The target is the LexA repressor DNA-binding domain-containing protein from Enterococcus.

Target sequence: MPRKDRILLFIDEYMQAQGCAPTIREICANEEIKTTSLVYRHLLRLEKRGLIYRAYRFKSRSVRFTDEGKVYVKALRQALLADEKQTHANEE

Starting minibinder: PSYEELDDIWKAINERVDEILGDPDAEAGHFEATIEAASEILGNPESARIVAENFDKDIPDQIDILAQLQ

Folding the sequences together gives this model.
């Protein structure tokens, strides 16, 4: 799975579980990335694609999904859940 | 400069780094690309090095670093 898609899925799951957006550092921890700027550049590319936007500049937890981004991440989550069920079945 | 202007500067530096690297997942070469981008935008090699050395900080902290360089 491309890293950009993993980042979108994590943001969606985090928001559902915690009620707020993750920080960039929390995204880094999930992706095992040391460089916050790498994650930041992925977010900039996703914003250019119209999938996310920043509700507040220079503030933590400011990432939000656009309507298009919500549709995109829902499809990703459904595909991931189908793959996880098959993977877990093979491991048992 | 205001925090909004500093955020724009940081965004511009990162957009330039992204152009230099070409690969959004590249961590190799990030330090050198950041020096190049920040040198172009800040016009000061010493400031560019400080920015590059702090690449692992959260974005609010990086904005504070830019403020101290002004």
């Amino acid at each position: 799975m491309p890293r950009k898609d993993r980042i979108l899925l994590f943001i969606d799951e985090y928001m559902q579980a915690q009620g707020c957006a993750p920080t960039i550092r929390e995204i880094c921890a999930n992706e095992e990335i040391k460089t916050t700027s790498l994650v930041y550049r992925h977010l900039l590319r996703l914003e250019k694609r119209g999938l996310i936007y920043r509700a507040y500049r220079f503030k933590s937890r400011s990432v939000r999904f656009t309507d298009e981004g919500k549709v995109y991440v829902k499809a990703l989550r459904q595909a991931l859940l189908a793959d996880e069920k098959q993977t877990h079945a093979n491991e048992e | 400069p205001s925090y909004e202007e500093l955020d724009d500067i940081w965004k511009a530096i990162n957009e330039r780094v992204d152009e230099i690297l070409g690969d959004p997942d590249a961590e190799a070469g990030h330090f050198e690309a950041t020096i190049e981008a920040a040198s172009e935008i800040l016009g000061n090699p010493e400031s560019a090095r400080i920015v590059a050395e702090n690449f692992d900080k959260d974005i609010p902290d990086q904005i504070d670093i830019l403020a101290q360089l002004q």

All structures and binding changes described here are computational predictions, not experimental observations.

The first trial tests W10L, P45E and F55A, and the predicted effect on binding is strongly unfavorable. In the starting binder, W10 on helix 1 rests against target Y40, loop residue F55 lies on target T35, and P45 on helix 3 has no stable partner. The variant cannot be placed reliably. Losing aromatic surface may matter, but the replacements cannot be judged separately, and the start remains the incumbent.

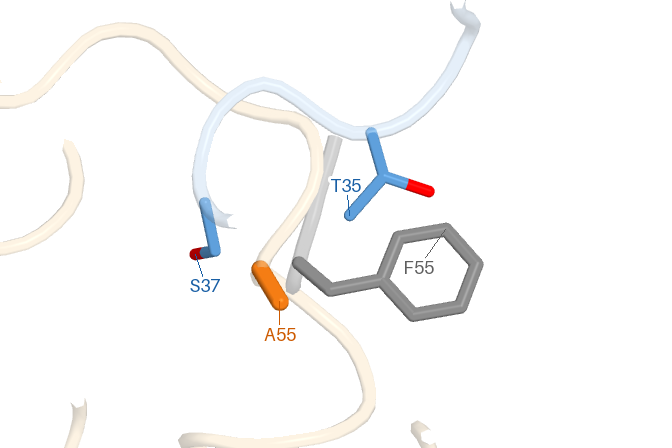
F55A overlaid on the earlier pose, with the old side chain gray, the new one orange, and target T35 and S37 blue. Dashes in these pictures mark polar contacts in a single prediction; a bond that most other predictions lack is treated as absent in the text.

Against the target, the D7E, D25L, E27N variant is predicted to perform far worse than the incumbent. Binder D7 forms salt bridges with target R54 and R57, while binder D25 pairs with target R3 and hydrogen-bonds to H42. Binder E27 only grazes target L38. No dependable pose emerges, though leucine could make neither of the polar interactions of D25.

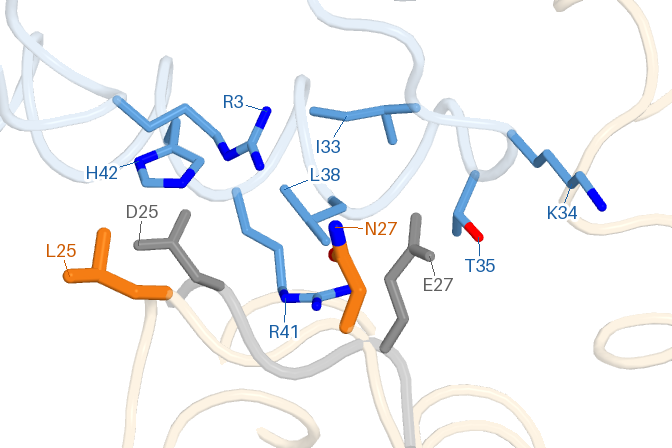
D25L and E27N overlaid on the earlier pose, near target R3, L38 and H42.

The binder is changed by E4R, H30Q and F55T, and what follows is a predicted enhancement. Q30 on helix 2 keeps the histidine's hydrogen bond to target R41. T55 gives up the ring's packing on target T35 but extends the backbone hydrogen bonding from T36 to S37, a site that plausibly suits a small polar residue. R4 brings a positive charge close to target R57, yet all three replacements carry forward together.

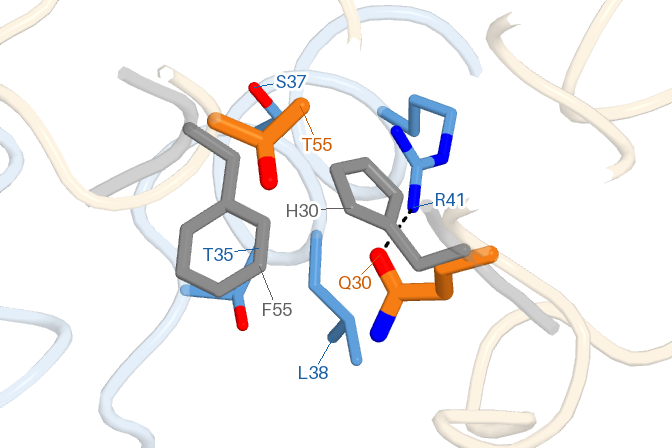
F55T and H30Q beside target T35, S37, L38 and R41.

I59M with Q62N is evaluated next, and the computed call is favorable. On helix 4, residue 59 moves from target I24 and T36 to target F58 and K59, perhaps through methionine's longer, flexible reach. The shorter N62 loses the glutamine's hydrogen bonds to target T36 and S37. The pair enters the incumbent, although both need not be helping.

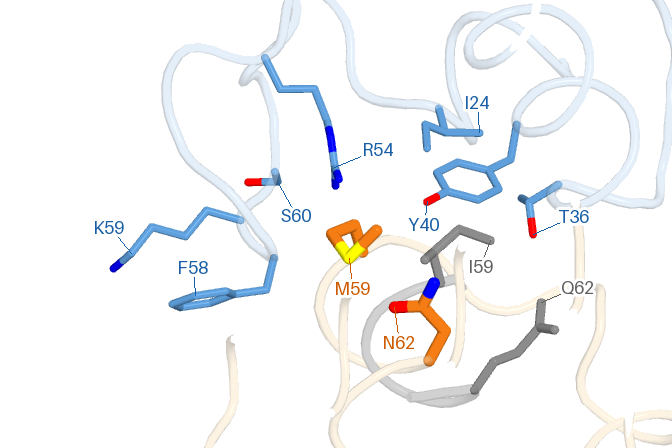
I59M and Q62N with target I24, T36, F58 and K59.

The S39A variant performs better than the incumbent in the prediction, and is kept. Neither side chain at this helix 2 position holds a contact with the target. Elsewhere, binder D7 gains a hydrogen bond to the target F58 backbone, and binder T55 loses one to target S37. Alanine's preference for helices may help, but the contacts do not explain the gain.

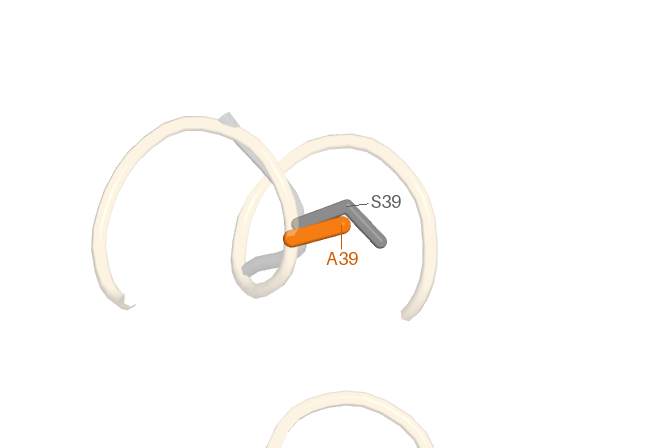
S39A, with no target residue close enough to draw.

Introducing R4Y, D8A and K57G brings a large predicted impairment. Binder R4, despite its charge, lies against target R57 and makes a backbone hydrogen bond with it, whereas tyrosine only brushes it. A8 loses the salt bridge to that same arginine, while G57 preserves the binder loop's backbone bond to target T36. A looser hold on target R57 is a reasonable reading.

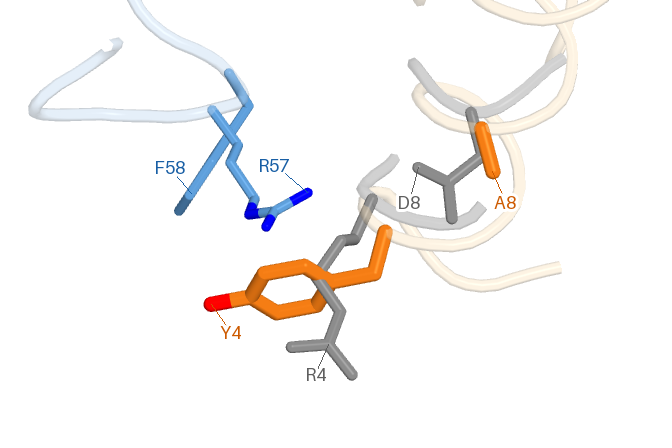
R4Y and D8A opposite target R57 and F58.

A26N is tested alone, and the predicted effect is unfavorable. The loop alanine lightly touches target L38 and R41, and the asparagine finds no lasting partner. Binder D7 loses its bond to the target F58 backbone, but binder N14 gains one to target R41, so the contacts give no clear cause.

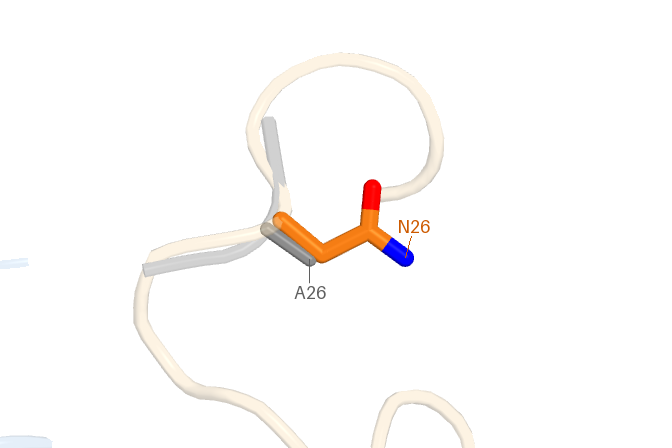
A26N, with no target residue within drawing distance.

With D8Y, P24H and D58I, modelled binding is far worse than the incumbent's. Y8 forfeits the salt bridge to target R57, and H24 loses the proline's packing against target H42 and R45. Binder D58 hydrogen-bonds to target T23 and the backbone of I24 and R25, which an isoleucine side chain cannot do. Any of these losses could contribute.

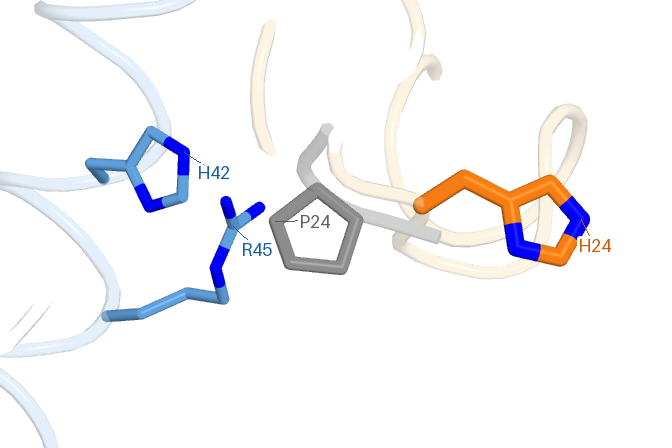
P24H beside target H42 and R45.

The binder next takes A26D and K57A, and the expected result is much weaker binding. D26 loses the alanine's glancing contacts, while A57 retains the backbone bond to target T36. Further away, binder D7 lets go of target F58, and binder D58 of target T23, so the damage may be indirect.

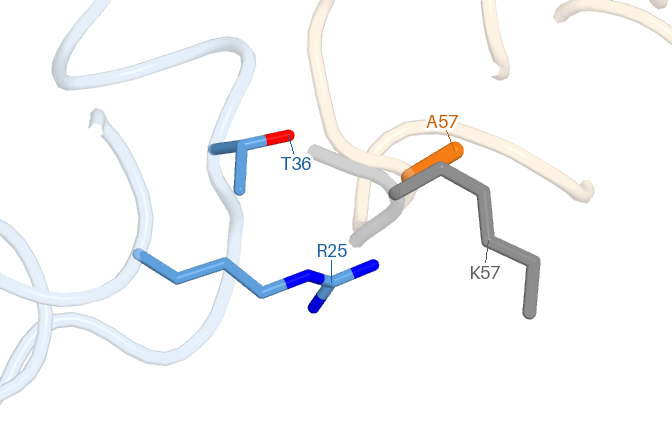
K57A near target R25 and T36.

For D7E, Q30E and M59I, the computed call is strongly unfavorable. E7 keeps the aspartate's partners, and E30 even gains a salt bridge to target R41. Residue 59 shifts from target F58 and K59 to I24 and Y40, while neighboring binder D58 loses hydrogen bonds to target T23 and I24. That disturbance may matter; an extra charge pair evidently guarantees nothing.

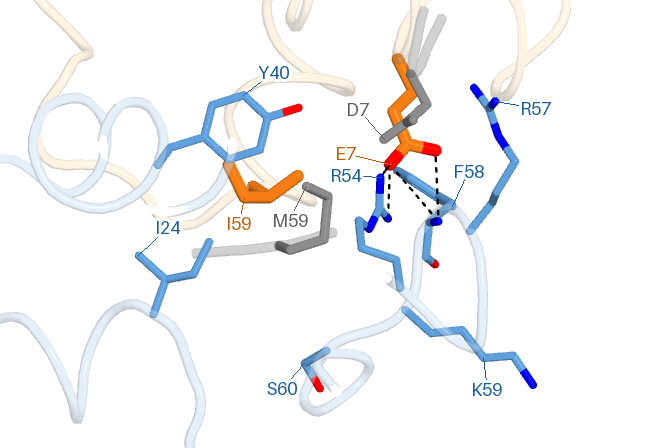
D7E and M59I among target I24, Y40, R54, R57, F58 and K59.

The D7E, K11S, M59R variant is predicted to fall far below the incumbent, and it has no trustworthy pose. Binder K11 lies against target L44, which serine is probably too short to reach. Arginine at binder position 59 would add positive charge where methionine meets target F58 and K59. Both explanations remain conjecture.

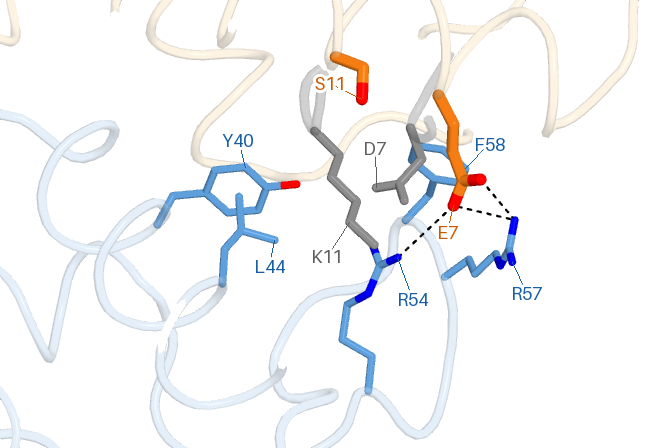
D7E and K11S with target L44, R54, R57 and F58.

The binder is changed by D25Y, A26D and D56Y, and severe impairment follows in the prediction. All three sit in loops. Tyrosine removes the charge that binder D25 offers target R3, and adds bulk where binder D56 makes a backbone hydrogen bond with target R25. The variant's placement is too uncertain to assign new contacts.

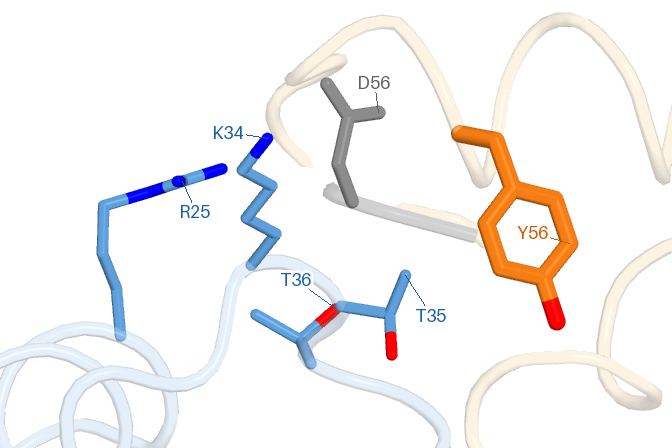
D56Y overlaid on the earlier pose, near target R25, K34, T35 and T36.

W10L is now evaluated by itself, and the predicted effect is strongly unfavorable. The tryptophan lies against target Y40, and with leucine no convincing complex forms. In this incumbent, the broad indole ring may be needed to seat helix 1.

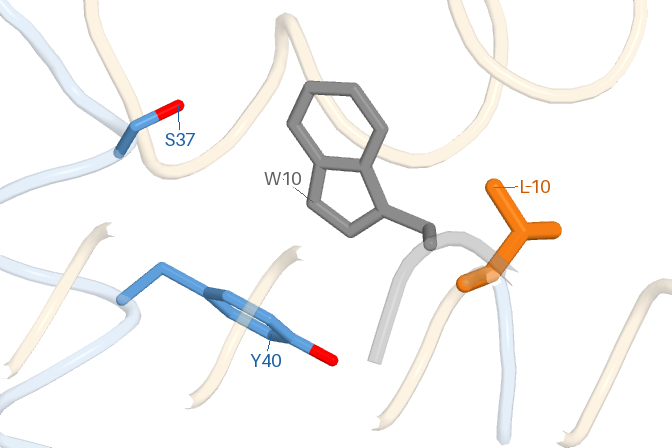
W10L overlaid on the earlier pose, beside target S37 and Y40.

Against the target, the W10L, A26N, N62Q variant is predicted to perform better than the incumbent, and replaces it. L10 only skims target Y40 and N26 has no stable partner, but Q62 regains hydrogen bonds to target T36 and S37. On helix 1, binder N14, E15 and D18 gain contacts with target R41, K48 and R45 respectively, although binder D7 and D58 lose hydrogen bonds. Two replacements that hurt singly are thus accepted here, perhaps because the binder settles differently. N62Q is not tested alone, so the credit belongs to the combination.

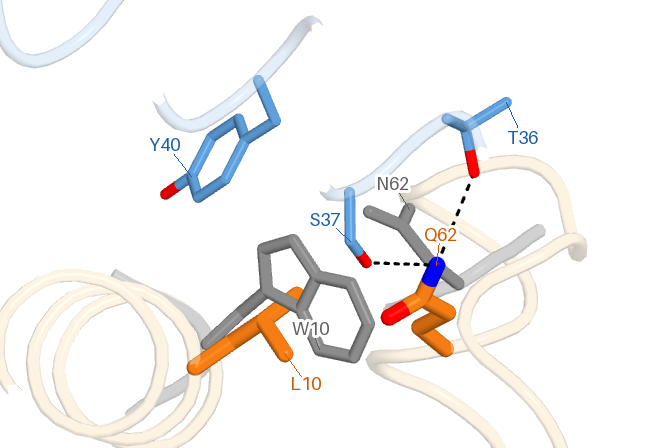
W10L and N62Q with target T36, S37 and Y40.

Making R4W, P24M and D58E leads to a predicted impairment. W4 keeps the packing on target R57 and F58 without the charge repulsion, and M24 reaches target R41 as well as H42 and R45. E58 trades the salt bridge with target R25 for packing and a bond to its backbone. That trade may be costly, but the contacts do not settle it.

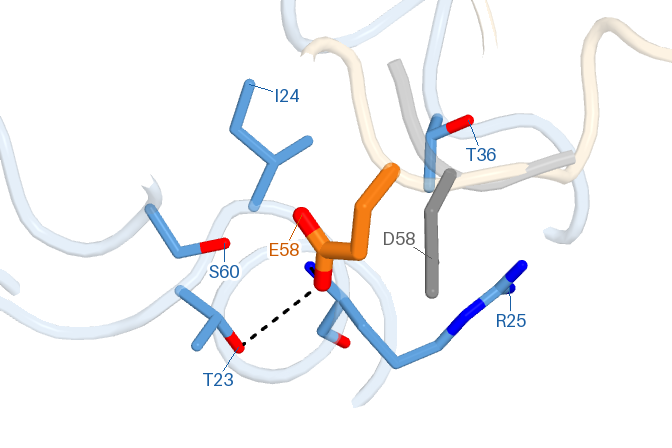
D58E beside target T23, I24 and R25.

V17E and T55I are assessed together, and the computed call is strongly unfavorable. E17 turns packing on target R41 into a salt bridge, while binder N14 loses its hold on that arginine. I55 still touches target S37 but keeps only part of the threonine's backbone hydrogen bonding, to target T36. The new ion pair seems not to repay these losses.

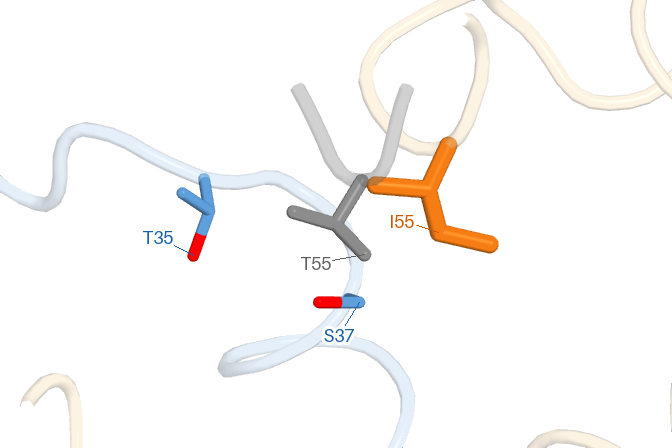
T55I next to target T35 and S37.

The R4E, T55Y, M59I variant is expected to bind far worse than the incumbent, and cannot be positioned with confidence. Binder R4 lies on target R57 and F58, and M59 now rests on target T36 and Y40; both revert to their starting identities. Tyrosine may be too bulky for the close backbone pairing of binder T55 with target T36 and S37.

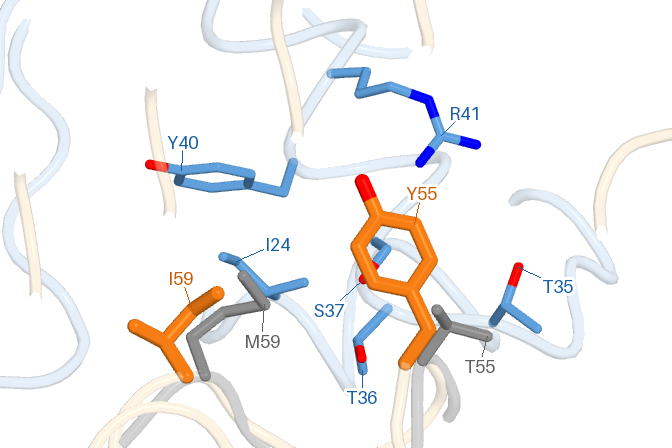
T55Y and M59I overlaid on the earlier pose, near target I24, T36, S37 and Y40.

The binder is changed by E15I, V17Q and E27K, and what follows is a large predicted loss of binding. In the incumbent, E15 pairs with target K48, V17 meets target R41, and E27 lies against target L38. The variant gives no reliable geometry, but removing two acids and adding a lysine probably suits this basic surface poorly.

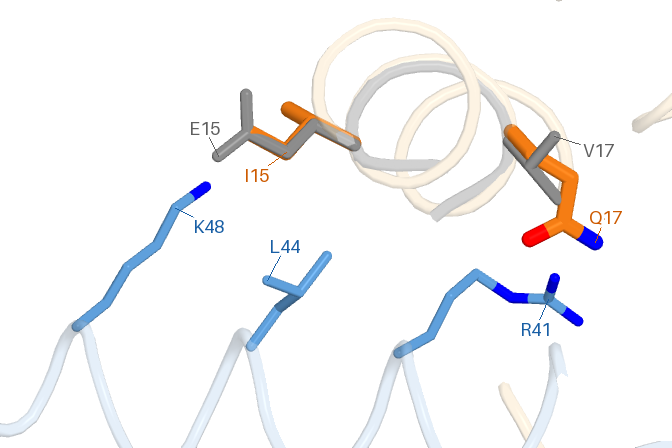
E15I and V17Q overlaid on the earlier pose, facing target R41, L44 and K48.

The best design overall comes from trial 14 and carries E4R, W10L, A26N, H30Q, S39A, F55T and I59M, with Q62 restored. It is predicted to bind far better than the start, through a confidently modelled interface.

Final sequence: PSYRELDDILKAINERVDEILGDPDNEAGQFEATIEAAAEILGNPESARIVAENTDKDMPDQIDILAQLQ

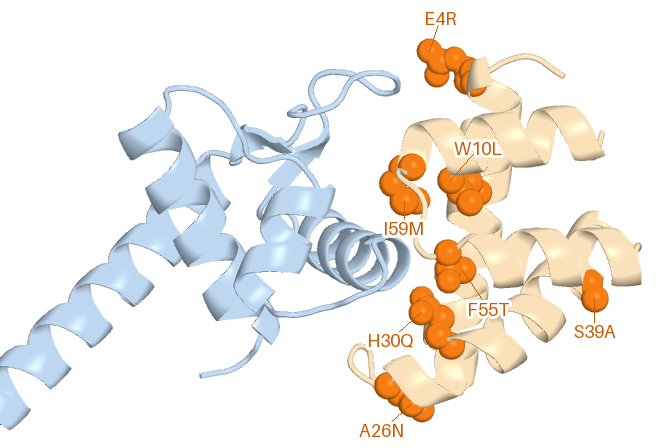
The final complex, with the target pale blue, the binder pale orange and side chains that differ from the start as orange spheres.

The predictions favor a binder that meets this basic target with well-placed acids: binder D7 at target R54 and R57, D8 at R57, E15 at K48, D18 at R45, D25 at R3 and D58 at R25. Around target R41 they favor the binder's neutral N14, V17 and Q30, since variants with glutamate at 17 or 30 fare much worse, albeit alongside other replacements. Target T36 and S37 appear best served by a small polar residue at binder 55, with close backbone pairing, and by glutamine at 62 in the final context. Packing comes from binder Y3 and R4 on target F58, K11 on L44, P24 on H42 and R45, and a flexible methionine at binder 59 on target T36 and Y40.

The predictions disfavor combinations that strip those acids, enlarge binder residue 55 or replace P24 or M59. They also argue against judging a replacement out of context, because binder L10 and N26 each weaken predicted binding alone, yet both belong to the best design.